Designing a nanobody against a bacterial outer membrane protein

An exposed β-strand beside a helix poses a mixed chemical problem. The strand offers backbone hydrogen bonds that demand precise geometry, while the helix presents charged, polar and aromatic side chains close together. A binder has to satisfy both while paying for the water it displaces. Here the target is a protein from Pseudomonadota, annotated as outer membrane protein and related peptidoglycan-associated (lipo)protein, and the binder is a nanobody (VHH).

Target sequence: MITVHFSADALFGFDQATLRPEAIRELDDFLNQIRNTQFERIRVVGHTDRLGSEAYNLDLSQRRAQAVSAYLVRGGVPATSVSSTGAGESSPVTAPGDCRGNRATPSLIACLQPDRRVEVEVEARRLAAP

Starting nanobody: EVQLLESGGGLVQPGGSLRLSCAASGRTFSTYDMGWFRQAPGKGREFVATIRRSGTTKYYGDSVKGRFTISRDNSKNTAYLQMNSLRAEDTAVYYCAASENSDIPGWLRDPSTYWGQGTQVTVSS

The predicted pose of the binder on its target:
Amino acid sequence: MITVHFSADALFGFDQATLRPEAIRELDDFLNQIRNTQFERIRVVGHTDRLGSEAYNLDLSQRRAQAVSAYLVRGGVPATSVSSTGAGESSPVTAPGDCRGNRATPSLIACLQPDRRVEVEVEARRLAAP
Amino acid sequence: EVQLLESGGGLVQPGGSLRLSCAASGRTFSTYDMGWFRQAPGKGREFVATIRRSGTTKYYGDSVKGRFTISRDNSKNTAYLQMNSLRAEDTAVYYCAASENSDIPGWLRDPSTYWGQGTQVTVSS
């Protein structure tokens, strides 16, 4: 199993779920990495930072995960092998004490950048014996 | 041409943490994807993690998912591997690698891949 973290800032514009042109290059590189891999499933999970409402972040992360999964399906991944979910702000990678404050200052927004991501987990399929 | 020097290895107890550093010198660091591979005794080199030159995309091998974090600081020409929740099976020589080739499986066979000399990580009680 391989796990990929895509920066949401690199994939999308602020508060958007439409893939940027630069995102296409990163996603095509990913598709090339897995092209010769037999995989059982691919899980796409959207994540946000903690700024903004929980309900808004859940919806945004869901839409972002769906956009990535749709791109992978158009790129040849079987739709039955792909799932997408949004986790909103519930699974940060930044530590609670590292990015202090509740105001969306430029420094806080920069500190929380690692939490703004799409995770893609590729579960390798074991080759079935005939 | 680039030269890579790993540091930060050592002896640590199970459950402990270490941070490896890979300092690059020579040609422009920002043109390289950076990665970590490891080699346990009697085994081949195993992919651990890579980070794209932009810093925006990170790939992790199955055995280290959720425990290791790769990062880079282009202003210091350095890549890092934060290793948490270490286990005995993480014992290996850890090698830094640099490549302009984005095809990670090809790094081991591509003569243009730059490798450091390695740093030993030993996880033992």

All structures here are models, and every effect on binding is computed rather than measured. Residues are numbered sequentially along each chain, not by an antibody scheme.

In the starting model, the nanobody's CDR2 loop and adjoining framework run along the target's first strand, while CDR2 and CDR3 both reach the helix carrying the target's Glu26, Asp29, Phe30 and Gln33. Each variant below adds a nanobody mutation to the parent, meaning the best design up to that point.

1. S102K changes a CDR3 serine that makes a backbone hydrogen bond to the target's Gln33. Predicted affinity rises sharply, and this variant becomes the parent. Lys102 lies against the target's Asp29 and forms a salt bridge with it. The lysine also comes near the target's positively charged Arg25, but reaching the carboxylate apparently outweighs that repulsion.

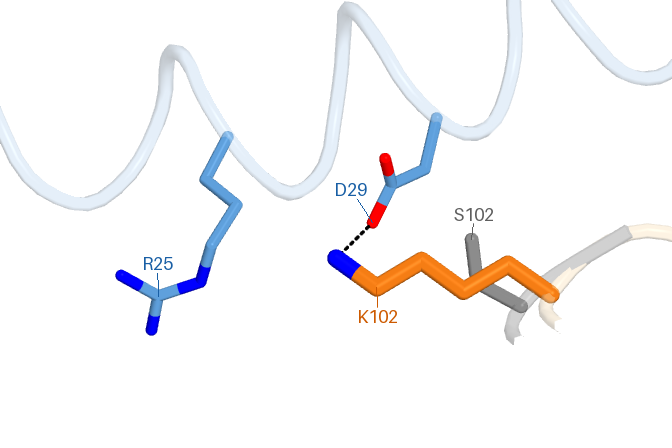
S102K beside the target's Arg25 and Asp29, with the old side chain in gray, the new one in orange and target residues in blue. Dashes in these pictures mark polar contacts in a single prediction; only those that persist from model to model count as bonds in the text.

2. R52L replaces a CDR2 arginine that only grazes the target's Glu26, Asp29 and Gln33. The variant underperforms in silico and is set aside. Leu52 finds no lasting contact, although the nanobody's Phe47, Tyr59 and Trp107 now meet the target's Ile2. Even a loosely placed arginine may be useful near two acidic residues.

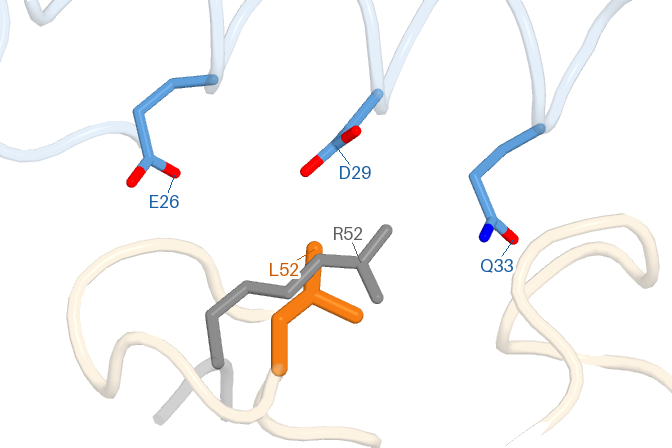
R52L with the target's Glu26, Asp29 and Gln33.

3. T56H alters a CDR2 threonine that shares a backbone hydrogen bond with the target's Ser7 and rests against Ser7 and Ala10. The mutation is predicted to be severely damaging. The variant cannot be placed reliably on the target, so its contacts are unknown. One possibility is that a ring fits poorly where the compact threonine sits.

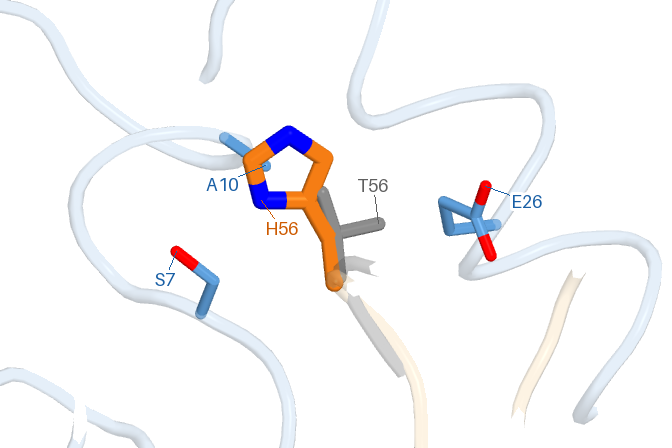
T56H overlaid on the parent's pose, with the target's Ser7, Ala10 and Glu26.

4. K58M changes a CDR2 lysine whose backbone hydrogen-bonds to that of the target's His5. This variant is predicted to bind more tightly and becomes the parent, now carrying S102K and K58M. Met58 keeps the same backbone bond, so the contacts do not explain the gain. An uncharged side chain may simply sit more comfortably beside the histidine.

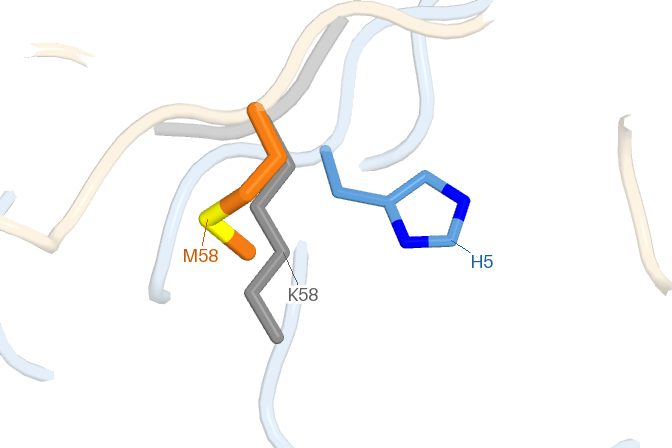
K58M next to the target's His5.

5. Y59F removes the hydroxyl from a CDR2 tyrosine nestled against the target's Val4, Phe30 and Gln33. Predicted affinity falls steeply. Phe59 touches Ile2, Val4 and Gln33 but no longer Phe30, and the nanobody's Ile104 loses its hold on Gln33. New contacts elsewhere, including a salt bridge from Arg52 to the target's Glu26, do not compensate. The hydroxyl may help seat the ring between strand and helix.

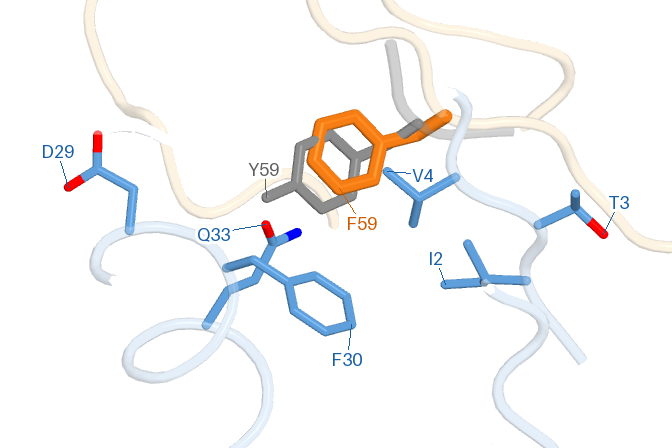
Y59F among the target's Ile2, Val4, Phe30 and Gln33.

6. I104N swaps out a CDR3 isoleucine that leans on the target's Gln33 and makes a backbone hydrogen bond to it. The change is predicted to diminish binding greatly. Asn104 hardly reaches Gln33, the nanobody's Tyr59 also loses that residue, and Lys102 gives up its salt bridge to the target's Asp29, which Arg52 takes over. Isoleucine's branched, nonpolar shape probably helps hold the loop against the helix.

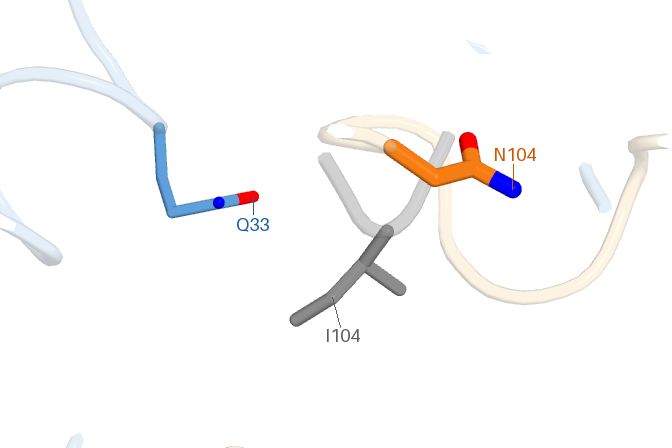
I104N beside the target's Gln33.

7. S54D replaces a CDR2 serine that hydrogen-bonds to the target's Glu26. The variant is predicted to bind far more weakly. Asp54 puts a negative charge next to the glutamate, and in CDR3, Ile104 loses its backbone bond to the target's Gln33. Although the nanobody's Arg52 now pairs with Glu26, trading a hydrogen bond for repulsion is the likely cost.

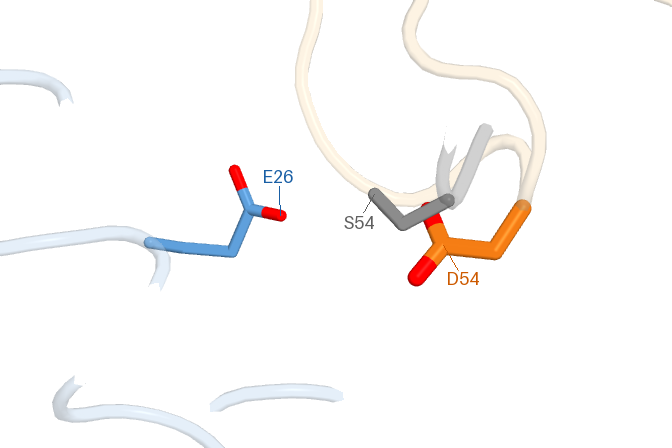
S54D beside the target's Glu26.

8. T57P changes a CDR2 threonine that sits against the target's Phe6 and hydrogen-bonds to Glu26. It underperforms in silico by a wide margin. Pro57 touches Val4, Phe6 and Glu26 but has no hydroxyl to offer. Nearby, the nanobody's Ser54 loses its bond to Glu26, and Thr56 lets go of the target's Ser7 backbone and Ala10. Proline's rigid ring seems to distort the strand pairing.

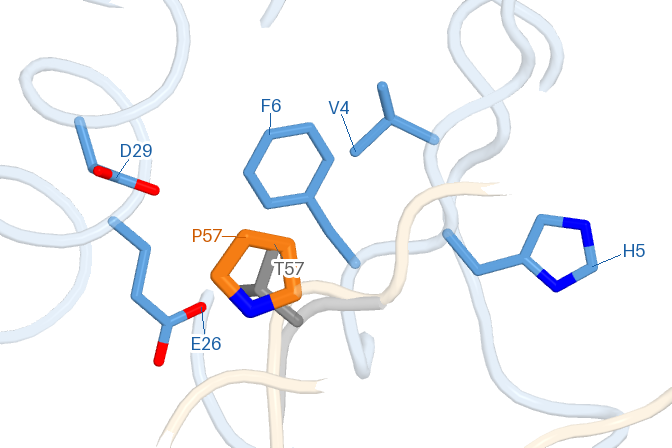
T57P with the target's Val4, Phe6 and Glu26.

9. I104P returns to the isoleucine that meets the target's Gln33 through both close contact and a backbone hydrogen bond. Predicted affinity drops heavily. Pro104 only skims Gln33, and a new backbone bond to that residue from the nanobody's Lys102 does not make up the loss. Together with I104N, this suggests that isoleucine's shape matters, since neither a polar side chain nor a small nonpolar ring reproduces its fit.

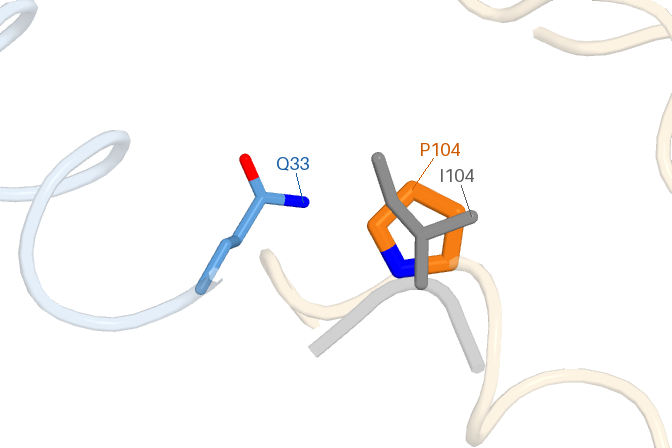
I104P next to the target's Gln33.

10. T56P revisits the threonine that pairs with the backbone of the target's Ser7 and contacts Ala10. The mutation is predicted to be highly damaging. Pro56 makes only glancing contact with the target's His5 and Ser7. Proline restricts the backbone and lacks an amide hydrogen, but histidine has that hydrogen and also fares badly, so the position probably needs a compact side chain as well as suitable backbone geometry.

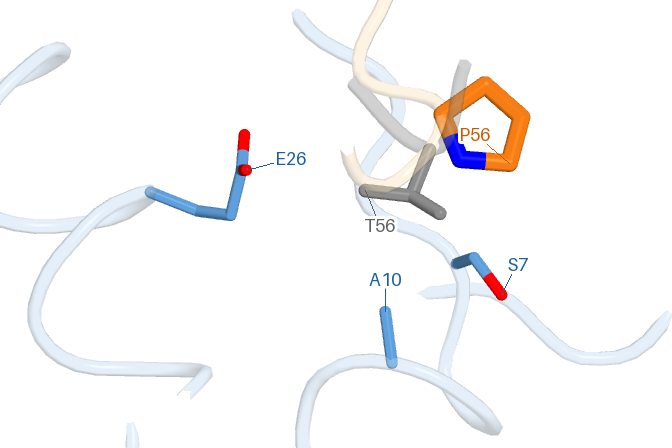
T56P with the target's Ser7, Ala10 and Glu26.

11. D103S shortens a CDR3 aspartate that hydrogen-bonds to the target's Gln33. The variant is predicted to bind more weakly. Ser103 is left at the fringe of Gln33, without the bond. A carboxylate is a good acceptor for a glutamine amide, and serine may be too short to stand in for it.

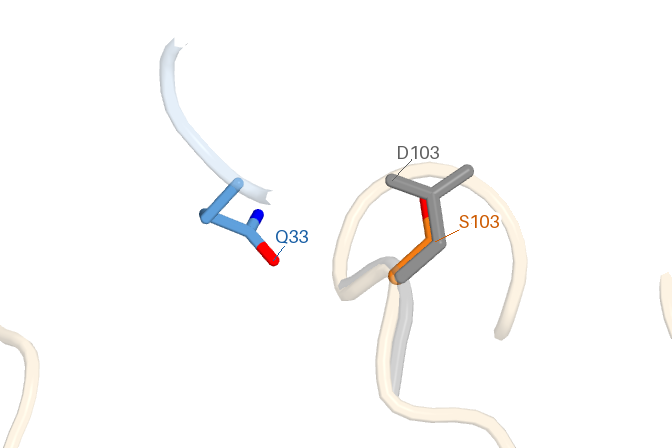
D103S beside the target's Gln33.

12. Y59R puts arginine in place of the tyrosine that contacts the target's Val4, Phe30 and Gln33. Predicted affinity falls dramatically, and the modelling yields no trustworthy arrangement of the complex. A flexible, charged side chain plausibly suits this largely nonpolar patch poorly. Given the result with phenylalanine, the site appears to want both ring and hydroxyl.

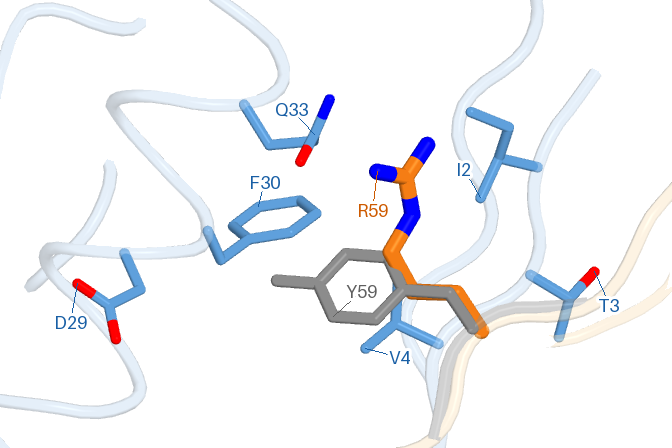
Y59R overlaid on the parent's pose, with the target's Val4, Phe30 and Gln33.

13. R52L comes up again, now in the parent containing K58M, where Arg52 hydrogen-bonds to the target's Gln33. This time it is predicted to diminish binding severely. Leu52 merely brushes the target's Glu26, while the nanobody's Ile104 loses its backbone bond to Gln33 and Lys102 no longer lies closely against Asp29. Added contacts with the target's Ile2 and Gln33 do not offset this. The larger penalty may reflect the hydrogen bond that arginine makes in this parent.

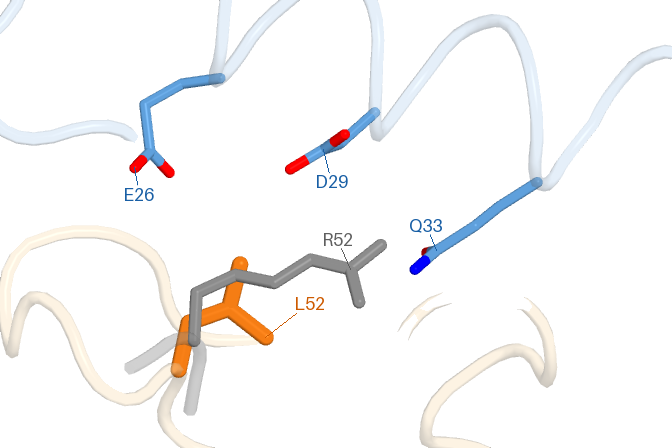
R52L in the Met58 background, with the target's Glu26, Asp29 and Gln33.

14. P105N replaces a CDR3 proline that has only marginal contact with the target's Gln33. The mutation is predicted to be advantageous, and it joins S102K and K58M in the parent. Asn105 lightly brushes Gln33 and the target's terminal Pro130, too little to account for the gain. Removing proline's constraint may let the loop settle more easily.

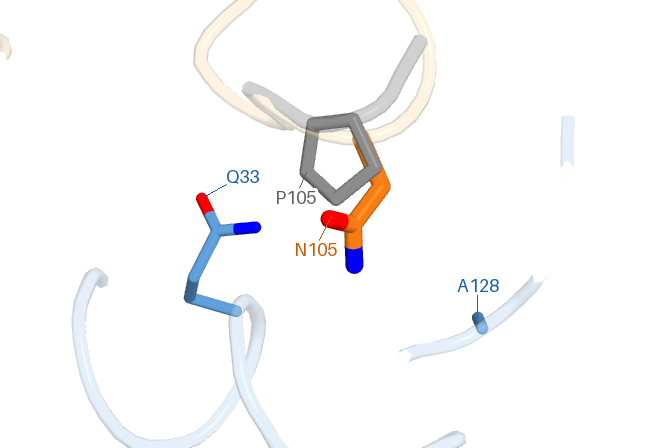
P105N with the target's Gln33 and Ala128.

15. N105Q lengthens that asparagine, loosely placed by the target's Gln33 and Pro130, by one methylene group. The change is predicted to be tolerated, with affinity essentially level, so the parent keeps Asn105. Gln105 is similarly peripheral, grazing the target's Gln33 and Thr37. The equivalence of the two amides fits the idea that losing proline matters more than any specific contact.

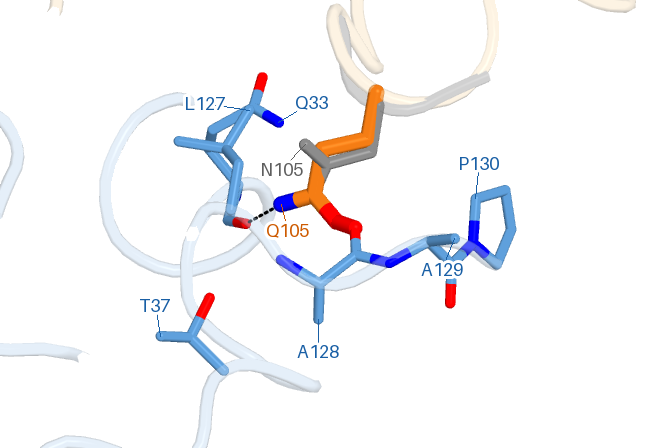
N105Q with the target's Gln33, Thr37 and Pro130.

16. R52F puts an aromatic ring in place of the arginine, which in this parent hovers at the edge of the target's Glu26, Asp29 and Gln33. The variant is predicted to bind much more weakly. Phe52 presses against Asp29, and the nanobody's Asp103 loses its hydrogen bond to Gln33. Like leucine, phenylalanine offers this acidic surface neither a positive charge nor a side-chain hydrogen bond donor, which probably explains why both fall short.

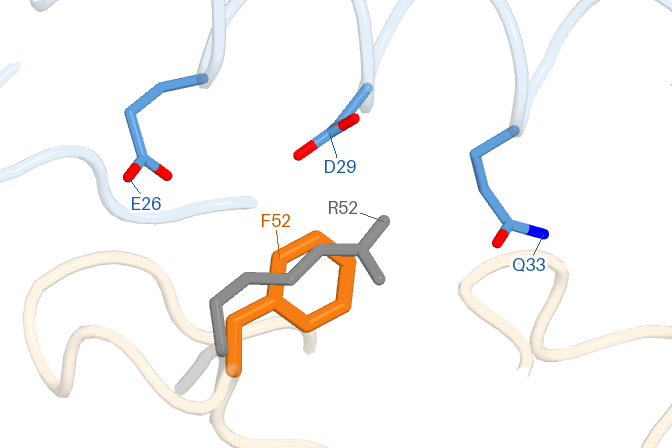
R52F with the target's Glu26, Asp29 and Gln33.

17. R109L changes a CDR3 arginine that has no persistent contact with the target. The variant underperforms in silico. Leu109 also stays clear, yet the interface shifts: the nanobody's Phe47 and Tyr59 gain the target's Ile2 and Arg52 pairs with Glu26, while Tyr59 leaves Phe30 and both Asp103 and Ile104 lose their hydrogen bonds to Gln33. Arg109 may support the loop's shape from a distance.

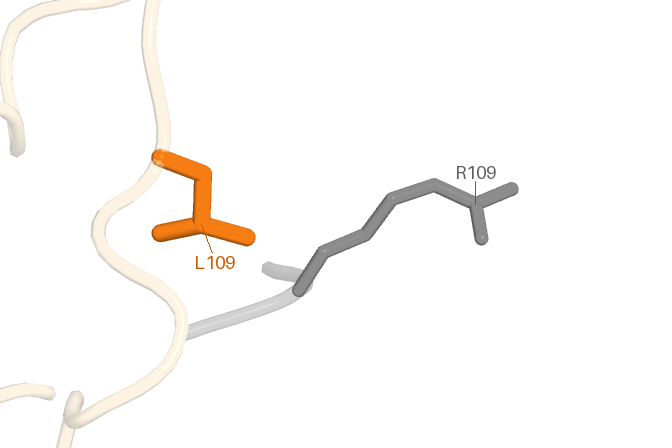
R109L with the parent laid onto the variant's pose and no target residue near enough to draw.

The best design overall is variant 14, which combines S102K, K58M and P105N. It is predicted to bind far more tightly than the starting nanobody, and its interface is modelled with confidence.

Final nanobody: EVQLLESGGGLVQPGGSLRLSCAASGRTFSTYDMGWFRQAPGKGREFVATIRRSGTTMYYGDSVKGRFTISRDNSKNTAYLQMNSLRAEDTAVYYCAASENKDINGWLRDPSTYWGQGTQVTVSS

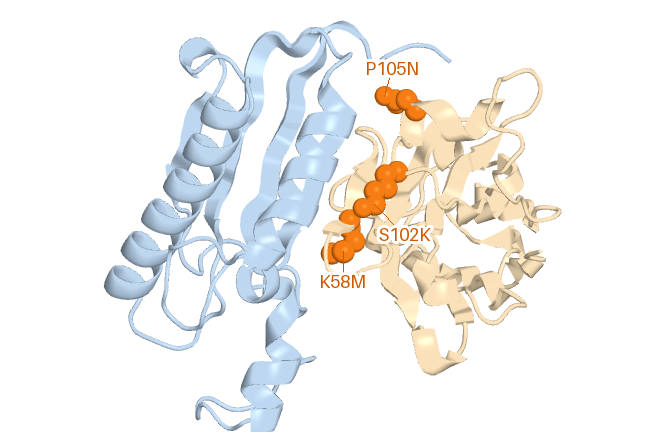
The final complex, with the target in pale blue, the nanobody in pale orange and the side chains changed from the start as orange spheres.

Along the target's strand, the predictions favor unbroken backbone pairing: the nanobody's Thr56, Met58, Tyr60 and Asp62 with the target's Ser7, His5, Thr3 and Met1, respectively. They prefer compact threonines at nanobody positions 56 and 57, and methionine over lysine at 58. The nanobody's Lys65 adds a salt bridge to the target's Glu121, though positions 60, 62 and 65 go untested. Between strand and helix, they favor Tyr59, hydroxyl included, against the target's Val4, Phe30 and Gln33.

On the helix, the predictions favor hydroxyl donors at nanobody positions 54 and 57 for the target's Glu26, lysine at 102 for Asp29, and arginine nearby at 52. The target's Gln33 is best served by an acceptor at 103 and isoleucine at 104, with an amide side chain preferred to proline at 105. They disfavor a negative charge beside Glu26, nonpolar replacements at 52, histidine at 56, and proline at 56, 57 or 104. They also favor keeping the nanobody's Arg109, a reminder that a residue can matter without touching the target.